The target is isoform 2 of putative protein PTGES3L, or possibly one domain of it.

Target sequence: MERQPARTLWYDRPKYVFMEFCVEDSTDVSVLIEDHRVVFSCRNGDGVELYNEIEFYAKVNSKDSQDKRSGRSITCFVRKWKEKVAWPRLTKEDIKPVWLSVDFDNWRDWEGDDEVELAQVEHYAEMHTSHSTHEEIRRL

Starting nanobody, numbered sequentially along the chain: EVQLVESGGGVVQPGGSLRLSCVASRITFKDYLMAWYRQTPGNQRDWLATILSGGETVYADSVKGRFTVSRDNAKNTVYLQMNSLRPEDTALYYCRDRVTGYWGQGTLVTVSS

Co-folded model of the target and the binder:
């Protein structure tokens, strides 16, 4: 039983890893962020089931992580457990899935604190109450 | 104990090319996040290019299209191919391992007529 992965973009900052599942007009969206992985599933606009499971390069703080849905994608704000450590890849294994790419438009060689990163996360947190969904999914 | 050694700097005319090398020694690499920077006196180091462990490359706008970063894992070496060099590219060039934070010593590039 193979499920198709969604095309996924990522980049990191001192405190967060940002991920985007590139799915337009999605339904049945589920995002489970755990300390060592994220599980994503949905149906796209054509009714196709999409599924991604990503084991993170390093531990994250799932309780401080959030997701946001828009018409064109689902974005995750994944709080790093150990701040200011640059991630050489999103994944624990040194194998790059074909559906996973660096978000070149947002990628930066950061050094120290990034005020834009904090503003982005704070804006998202004010717009969403996604933490309760994380709690329920984590128990699965 | 990580040691990074850059080489390949020198004097070149505008429009010319150079290839810089960064050899990493005494490292057991399983994670690669190597980047190139340059610095002029009195200024902070400017980021130029990064190569991620999956082979993805990212460039600063000032060098995009002119510089290419690559690596040879068998030799523990990262390269910066610099083409269409301009006088403003004159600087001390550094490589850095972003995972460990270690810097190389730098190699000087001078672009002058």
């Amino acid at each position: 039983m193979e499920r198709q992965p969604a095309r996924t973009l990522w980049y990191d900052r001192p405190k967060y890893v940002f991920m985007e599942f590139c799915v337009e007009d999605s339904t049945d969206v589920s995002v489970l962020i755990e300390d060592h992985r994220v599980v994503f599933s949905c149906r796209n606009g054509d009714g196709v089931e999409l599924y991604n499971e990503i084991e993170f390069y390093a531990k994250v703080n799932s309780k401080d992580s959030q997701d946001k849905r828009s018409g064109r994608s689902i974005t995750c704000f994944v709080r790093k457990w150990k701040e200011k450590v640059a991630w050489p890849r999103l994944t624990k294994e040194d194998i790059k899935p074909v559906w996973l790419s660096v978000d070149f438009d947002n990628w930066r060689d950061w050094e120290g604190d990034d005020e834009v990163e904090l503003a982005q996360v704070e804006h998202y947190a004010e717009m969403h109450t996604s933490h309760s969904t994380h709690e329920e999914i984590r128990r699965l | 104990e990580v040691q990074l050694v850059e080489s390949g700097g020198g004097v070149v005319q505008p429009g010319g090319s150079l290839r810089l090398s960064c050899v990493a020694s005494r490292i057991t690499f399983k994670d690669y996040l190597m980047a190139w920077y340059r610095q002029t006196p009195g200024n902070q180091r400017d980021w130029l290019a990064t190569i991620l462990s999956g082979g993805e490359t990212v460039y600063a706008d000032s060098v995009k299209g002119r510089f290419t970063v690559s690596r040879d894992n068998a030799k523990n070496t990262v390269y910066l191919q610099m083409n269409s060099l301009r006088p403003e590219d004159t600087a001390l060039y550094y490589c850095r391992d972003r995972v460990t934070g270690y810097w190389g010593q730098g190699t000087l590039v001078t672009v002058s007529s």

All structures and binding changes here are computer predictions, not lab measurements.

## Mutant 1

What does Thr50Arg + Ser53Ala do to the starting nanobody?

It is predicted to bind much more weakly, and no reliable pose emerges. In the parent's CDR2, Thr50 rests against the target's Trp107, while Ser53 hydrogen-bonds to the backbone of target Pro88. A long, charged arginine may fit poorly beside the tryptophan, though either edit could be responsible.

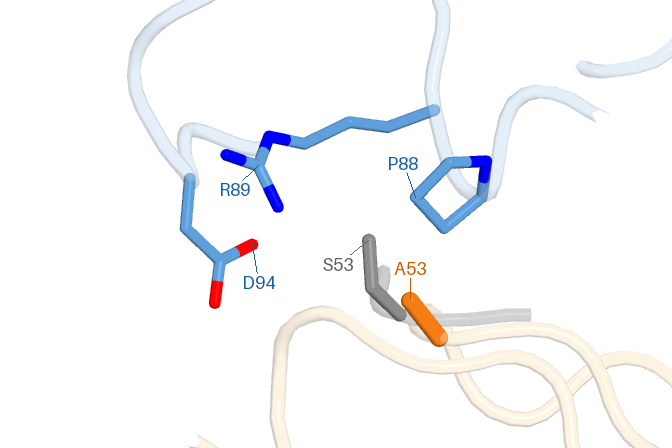
Ser53Ala near target Pro88, Arg89 and Asp94, with the old side chain gray, the new one orange and target residues blue. In every panel, a dashed line is a polar contact in that particular model; the description keeps to bonds found in a majority of the models.

## Mutant 2

How does Lys30Asp + Arg96Leu + Arg98Glu fare?

Predicted binding weakens. In CDR3, Arg96 and Arg98 give up salt bridges to the target's Glu111 and Asp109, and the nanobody shifts to a pose where Glu98 pairs with target Lys68. Asp30 loses lysine's marginal contacts. The acidic patch probably needs positive partners.

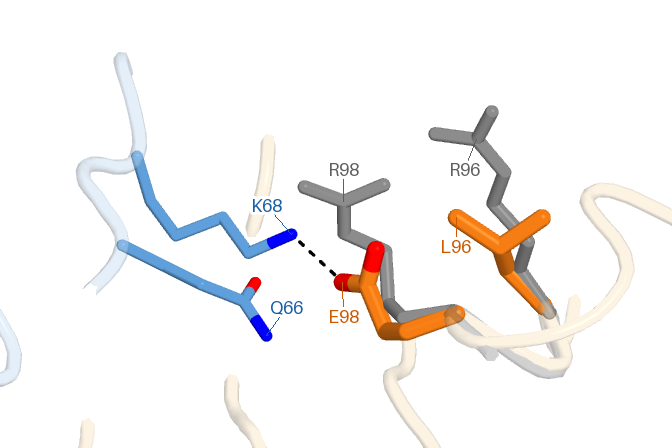
Arg98Glu and Arg96Leu with target Gln66 and Lys68, the parent overlaid on the new pose.

## Mutant 3

What happens with Met34Ile + Arg98Lys?

This pair is predicted to strengthen binding and becomes the parent. Lys98 drops arginine's contact with target Ala86, but keeps the Asp109 salt bridge and the hydrogen bond to the Trp110 backbone, and also reaches Glu111. That added pairing may help, though Ile34 could contribute from outside the interface.

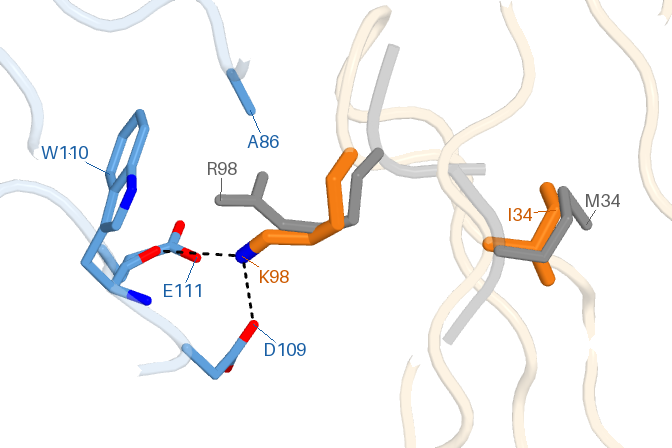
Arg98Lys and Met34Ile with target Ala86, Asp109, Trp110 and Glu111.

## Mutant 4

Where does Asp31Met + Leu52Ile + Lys98Trp lead?

Binding is predicted to weaken sharply, with no dependable pose. Neutral side chains cannot replace the salt bridges from Asp31 to target Arg89 or from Lys98 to the acidic patch. Isoleucine also reshapes position 52, where leucine touches target Trp10.

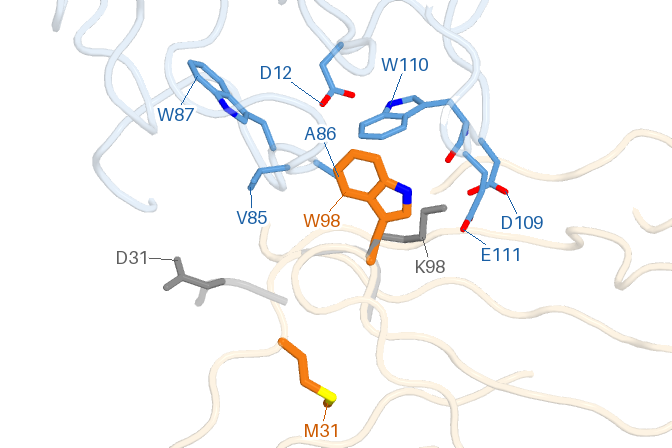
Lys98Trp and Asp31Met overlaid on the parent's pose, with target residues including Trp87, Asp109 and Glu111.

## Mutant 5

How does Asp31Glu + Glu56Asn compare with the parent?

It is predicted to bind far more weakly. Glu31 still pairs with target Arg89 and also touches Tyr57. But where Glu56 lies against target Lys96, Val102 and Phe104, the shorter Asn56 reaches only Val102, and the binder's Ser53 loses a hydrogen bond to the Pro88 backbone. A looser CDR2 may be the cause.

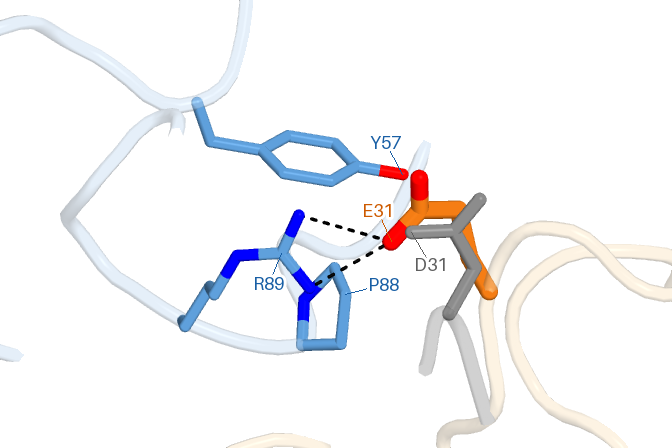
Asp31Glu beside target Tyr57, Pro88 and Arg89.

## Mutant 6

What comes of Asp31Ser + Leu52Glu + Thr57Asp?

Predicted binding drops steeply, and the pose is uncertain. Ser31 cannot form a salt bridge with target Arg89, and Glu52 puts a charge where leucine meets the target's Trp10. Both are plausible costs, while the parent's Thr57 only grazes target Phe104.

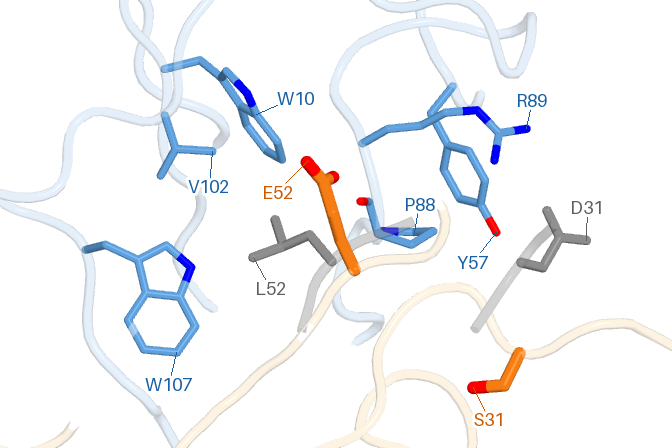
Leu52Glu and Asp31Ser overlaid on the parent's pose, with target residues including Trp10, Arg89 and Trp107.

## Mutant 7

What is the effect of Leu33Asn + Arg96Ala?

The mutant is predicted to bind much more weakly and finds no convincing pose. Leu33 in CDR1 covers the target's nonpolar Ala86 and Pro88, a surface that likely suits asparagine less. Ala96 also removes the charge that pairs with target Glu111.

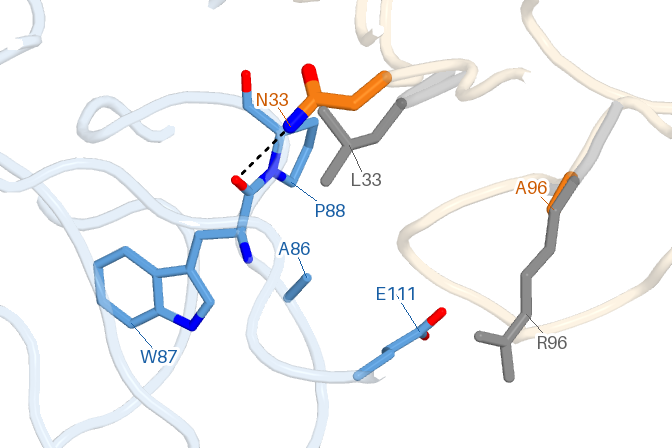
Leu33Asn and Arg96Ala with target Ala86, Trp87, Pro88 and Glu111.

## Mutant 8

How about Lys30Arg + Ser53Pro + Val99Arg?

These edits are predicted to weaken binding greatly, leaving no trustworthy pose. In the parent, Lys30 contacts target Arg89 and Asp94, and Ser53 and Val99 both meet Pro88. Proline lacks a backbone NH and may disrupt position 53's hydrogen bonding, while Arg99 brings bulk and charge to a nonpolar contact.

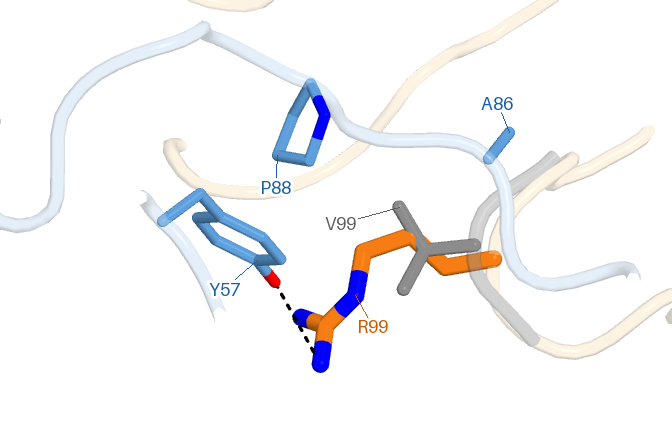
Val99Arg near target Tyr57, Ala86 and Pro88.

## Mutant 9

What does Phe29Ser + Lys98Arg change?

The mutant is predicted to bind more tightly and takes over as parent. Arg98 regains target Ala86, keeps Asp109 and Trp110, and lets go of Glu111. At target Arg89, Ser53 gains packing while Lys30 loses a backbone hydrogen bond.

Position 29 has no steady target contact either way. With Arg98 restored, only Phe29Ser + Met34Ile separates this design from the start, so their joint benefit is presumably indirect.

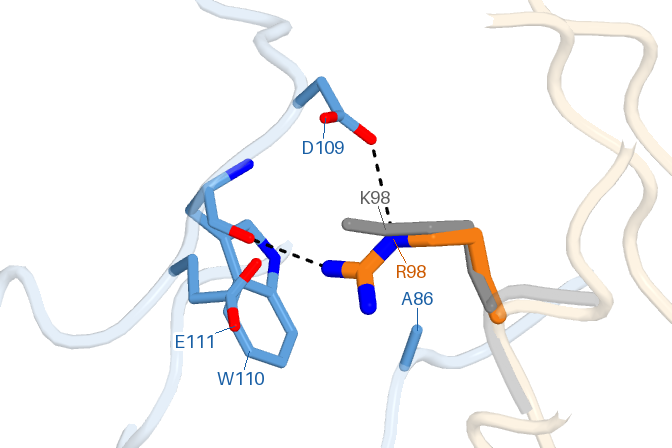
Lys98Arg with target Ala86, Asp109, Trp110 and Glu111.

## Mutant 10

How does Ser53Tyr + Val58Asn + Arg98Met turn out?

Much weaker binding is predicted, without a credible pose. Met98 cannot form a salt bridge with target Asp109, and Asn58 puts a polar group where valine meets target Phe104 and Trp107. Tyr53 may also crowd the close approach to Pro88.

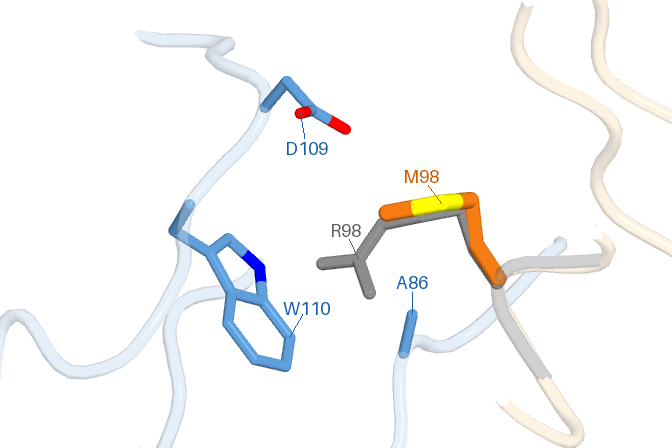
Arg98Met overlaid on the parent's pose, with target Ala86, Asp109 and Trp110.

## Mutant 11

What follows from Val58Ser + Arg96His?

Binding is predicted to be far weaker, and no pose is well supported. Serine offers the target's Phe104 and Trp107 less nonpolar surface than valine does. Histidine, shorter than arginine and mostly neutral, is probably a poor partner for target Glu111.

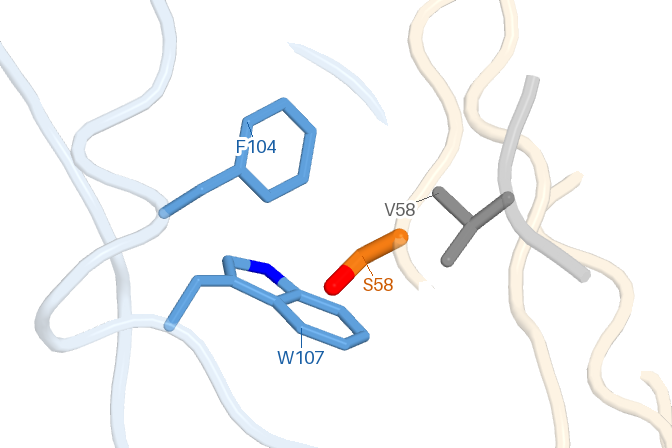
Val58Ser beside target Phe104 and Trp107.

## Mutant 12

What does Ser53Gly + Gly54Tyr + Gly101Asp bring?

It is predicted to strengthen binding and becomes the parent. Gly54 only brushes target Lys96, whereas Tyr54 lies against Arg89, Asp94, Ile95 and Lys96, hydrogen-bonding to Thr91 and the Glu93 backbone. Gly53 keeps just the backbone-to-backbone bond with target Pro88, and position 101 stays out of contact.

Leu52 moves from target Trp10 to Val102, while Glu56 leaves target Lys96 and Arg98 leaves Ala86. The tyrosine's broad ring and hydroxyl likely outweigh these losses, though that edit is not tested alone.

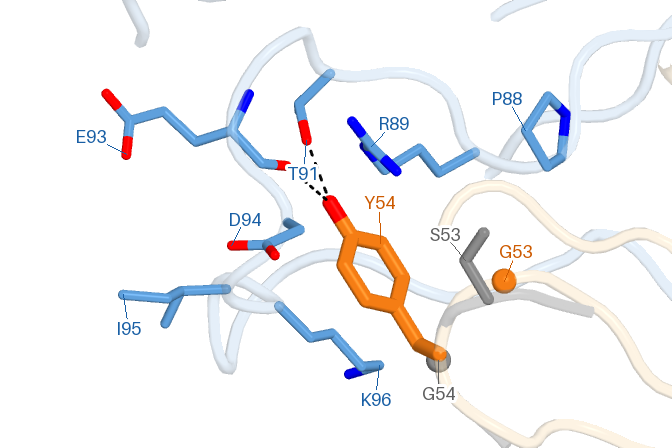
Gly54Tyr and Ser53Gly with target residues including Pro88, Thr91, Glu93 and Lys96.

## Mutant 13

How does Gly53Asp + Tyr54Gly + Thr57Pro perform?

It is predicted to bind much more weakly. The tyrosine's contacts all but vanish, and Asp53 trades the backbone bond with target Pro88 for contact with Arg89, close to the like-charged Asp94. Both changes probably hurt. Pro57, like threonine, only skims target Phe104.

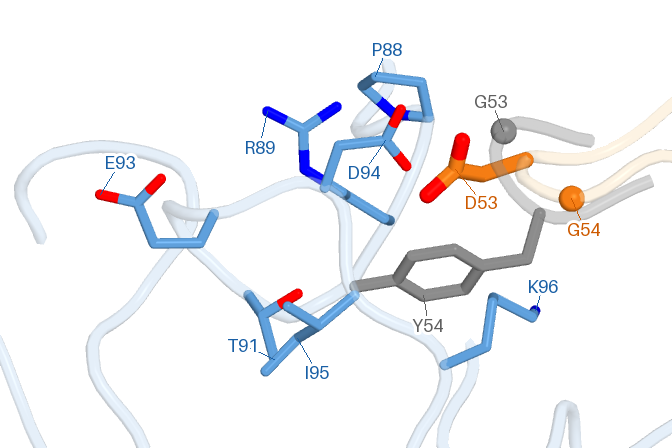
Tyr54Gly and Gly53Asp with target residues including Pro88, Arg89 and Asp94.

## Mutant 14

And Gly53Tyr + Glu56Gly?

Predicted binding falls sharply. Tyr53 touches target Pro88, Arg89 and Asp94 but loses the backbone hydrogen bond, and Tyr54 loses Asp94 and Ile95, suggesting that the rings compete for space. Gly56 also gives up glutamate's contacts with target Val102 and Phe104.

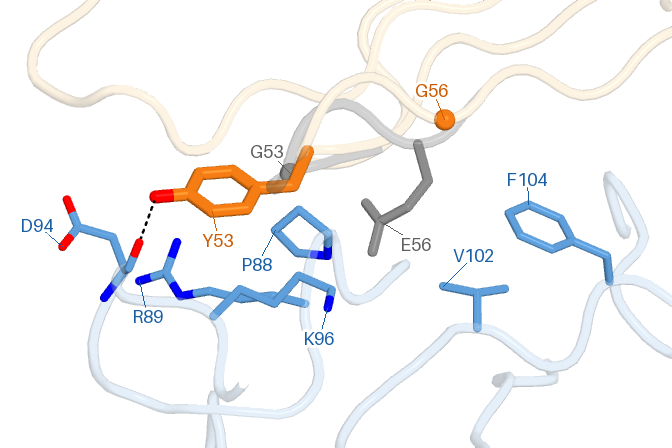
Gly53Tyr and Glu56Gly with target residues including Pro88, Asp94, Val102 and Phe104.

## Mutant 15

What results from Ala35Arg + Tyr54Asp?

The pair is predicted to weaken binding severely, and no firm pose is found. Asp54 replaces the ring with a negative charge near target Glu93 and Asp94. Arg35 might complement target Asp109, which alanine just reaches, but may be too bulky there.

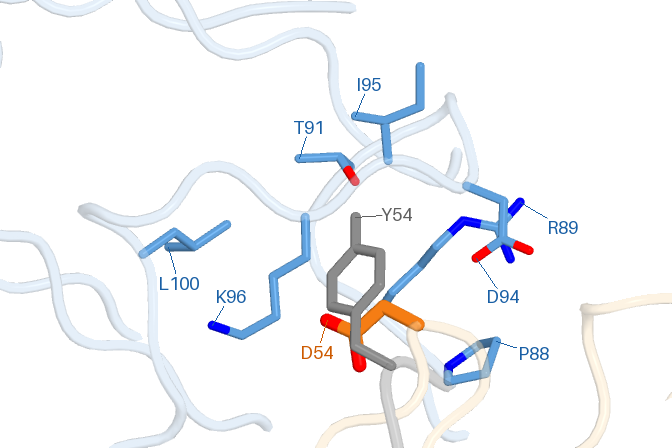
Tyr54Asp among target residues including Arg89, Thr91, Asp94 and Lys96.

## Mutant 16

What about Lys30His + Tyr54Asn?

This mutant is predicted to bind far more weakly. His30 turns lysine's faint contacts into hydrogen bonds with target Arg89 and Asp94, and Glu56 gains a bond to the Val102 backbone. Yet Asn54 retains only target Lys96, so the new bonds apparently cannot replace the tyrosine.

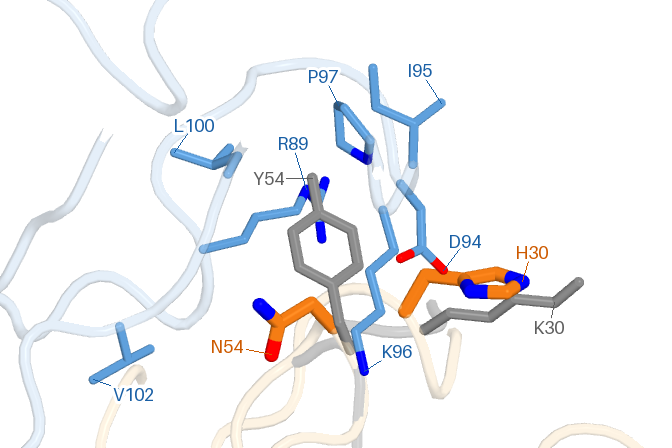
Tyr54Asn and Lys30His with target residues including Arg89, Asp94 and Lys96.

## The overall result

Which design ranks highest, and what does this target want?

Mutant 12, carrying Phe29Ser + Met34Ile + Ser53Gly + Gly54Tyr + Gly101Asp, is predicted to bind much more tightly than the start, with a confidently modelled interface.

Final sequence: EVQLVESGGGVVQPGGSLRLSCVASRITSKDYLIAWYRQTPGNQRDWLATILGYGETVYADSVKGRFTVSRDNAKNTVYLQMNSLRPEDTALYYCRDRVTDYWGQGTLVTVSS

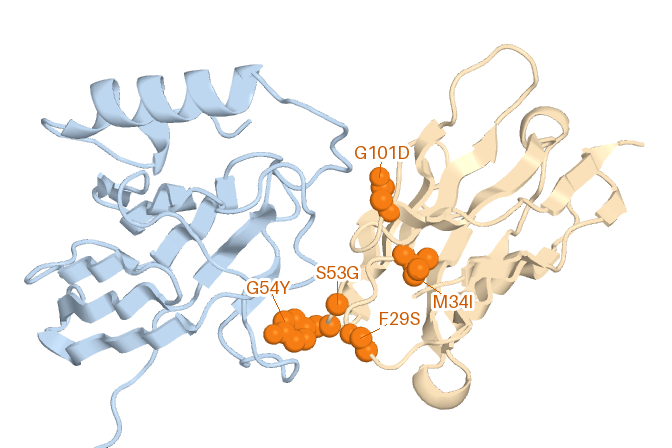
The final complex, with the target pale blue, the binder pale orange and side chains that differ from the start as orange spheres.

Because the edits come in groups, preferences at single positions are inferences. The predictions favor Arg96 and arginine or lysine at 98 facing the target's Asp109 and Glu111, with Asp31 opposite Arg89. In CDR2, they favor glycine or serine at 53, keeping the backbone bond to target Pro88, and Tyr54 against the loop from Arg89 to Lys96.

They also favor nonpolar cover from Leu33 and Val99 on target Pro88, and from Leu52 and Val58 on Val102, Phe104 and Trp107, helped by Thr50 and the long Glu56. Framework residues Tyr37 and Trp47, never edited, meet target Asp109. The predictions argue against removing the CDR3 positive charges, putting bulk, proline or an acid at 53, shrinking Tyr54 or Glu56, and making the nonpolar contacts polar.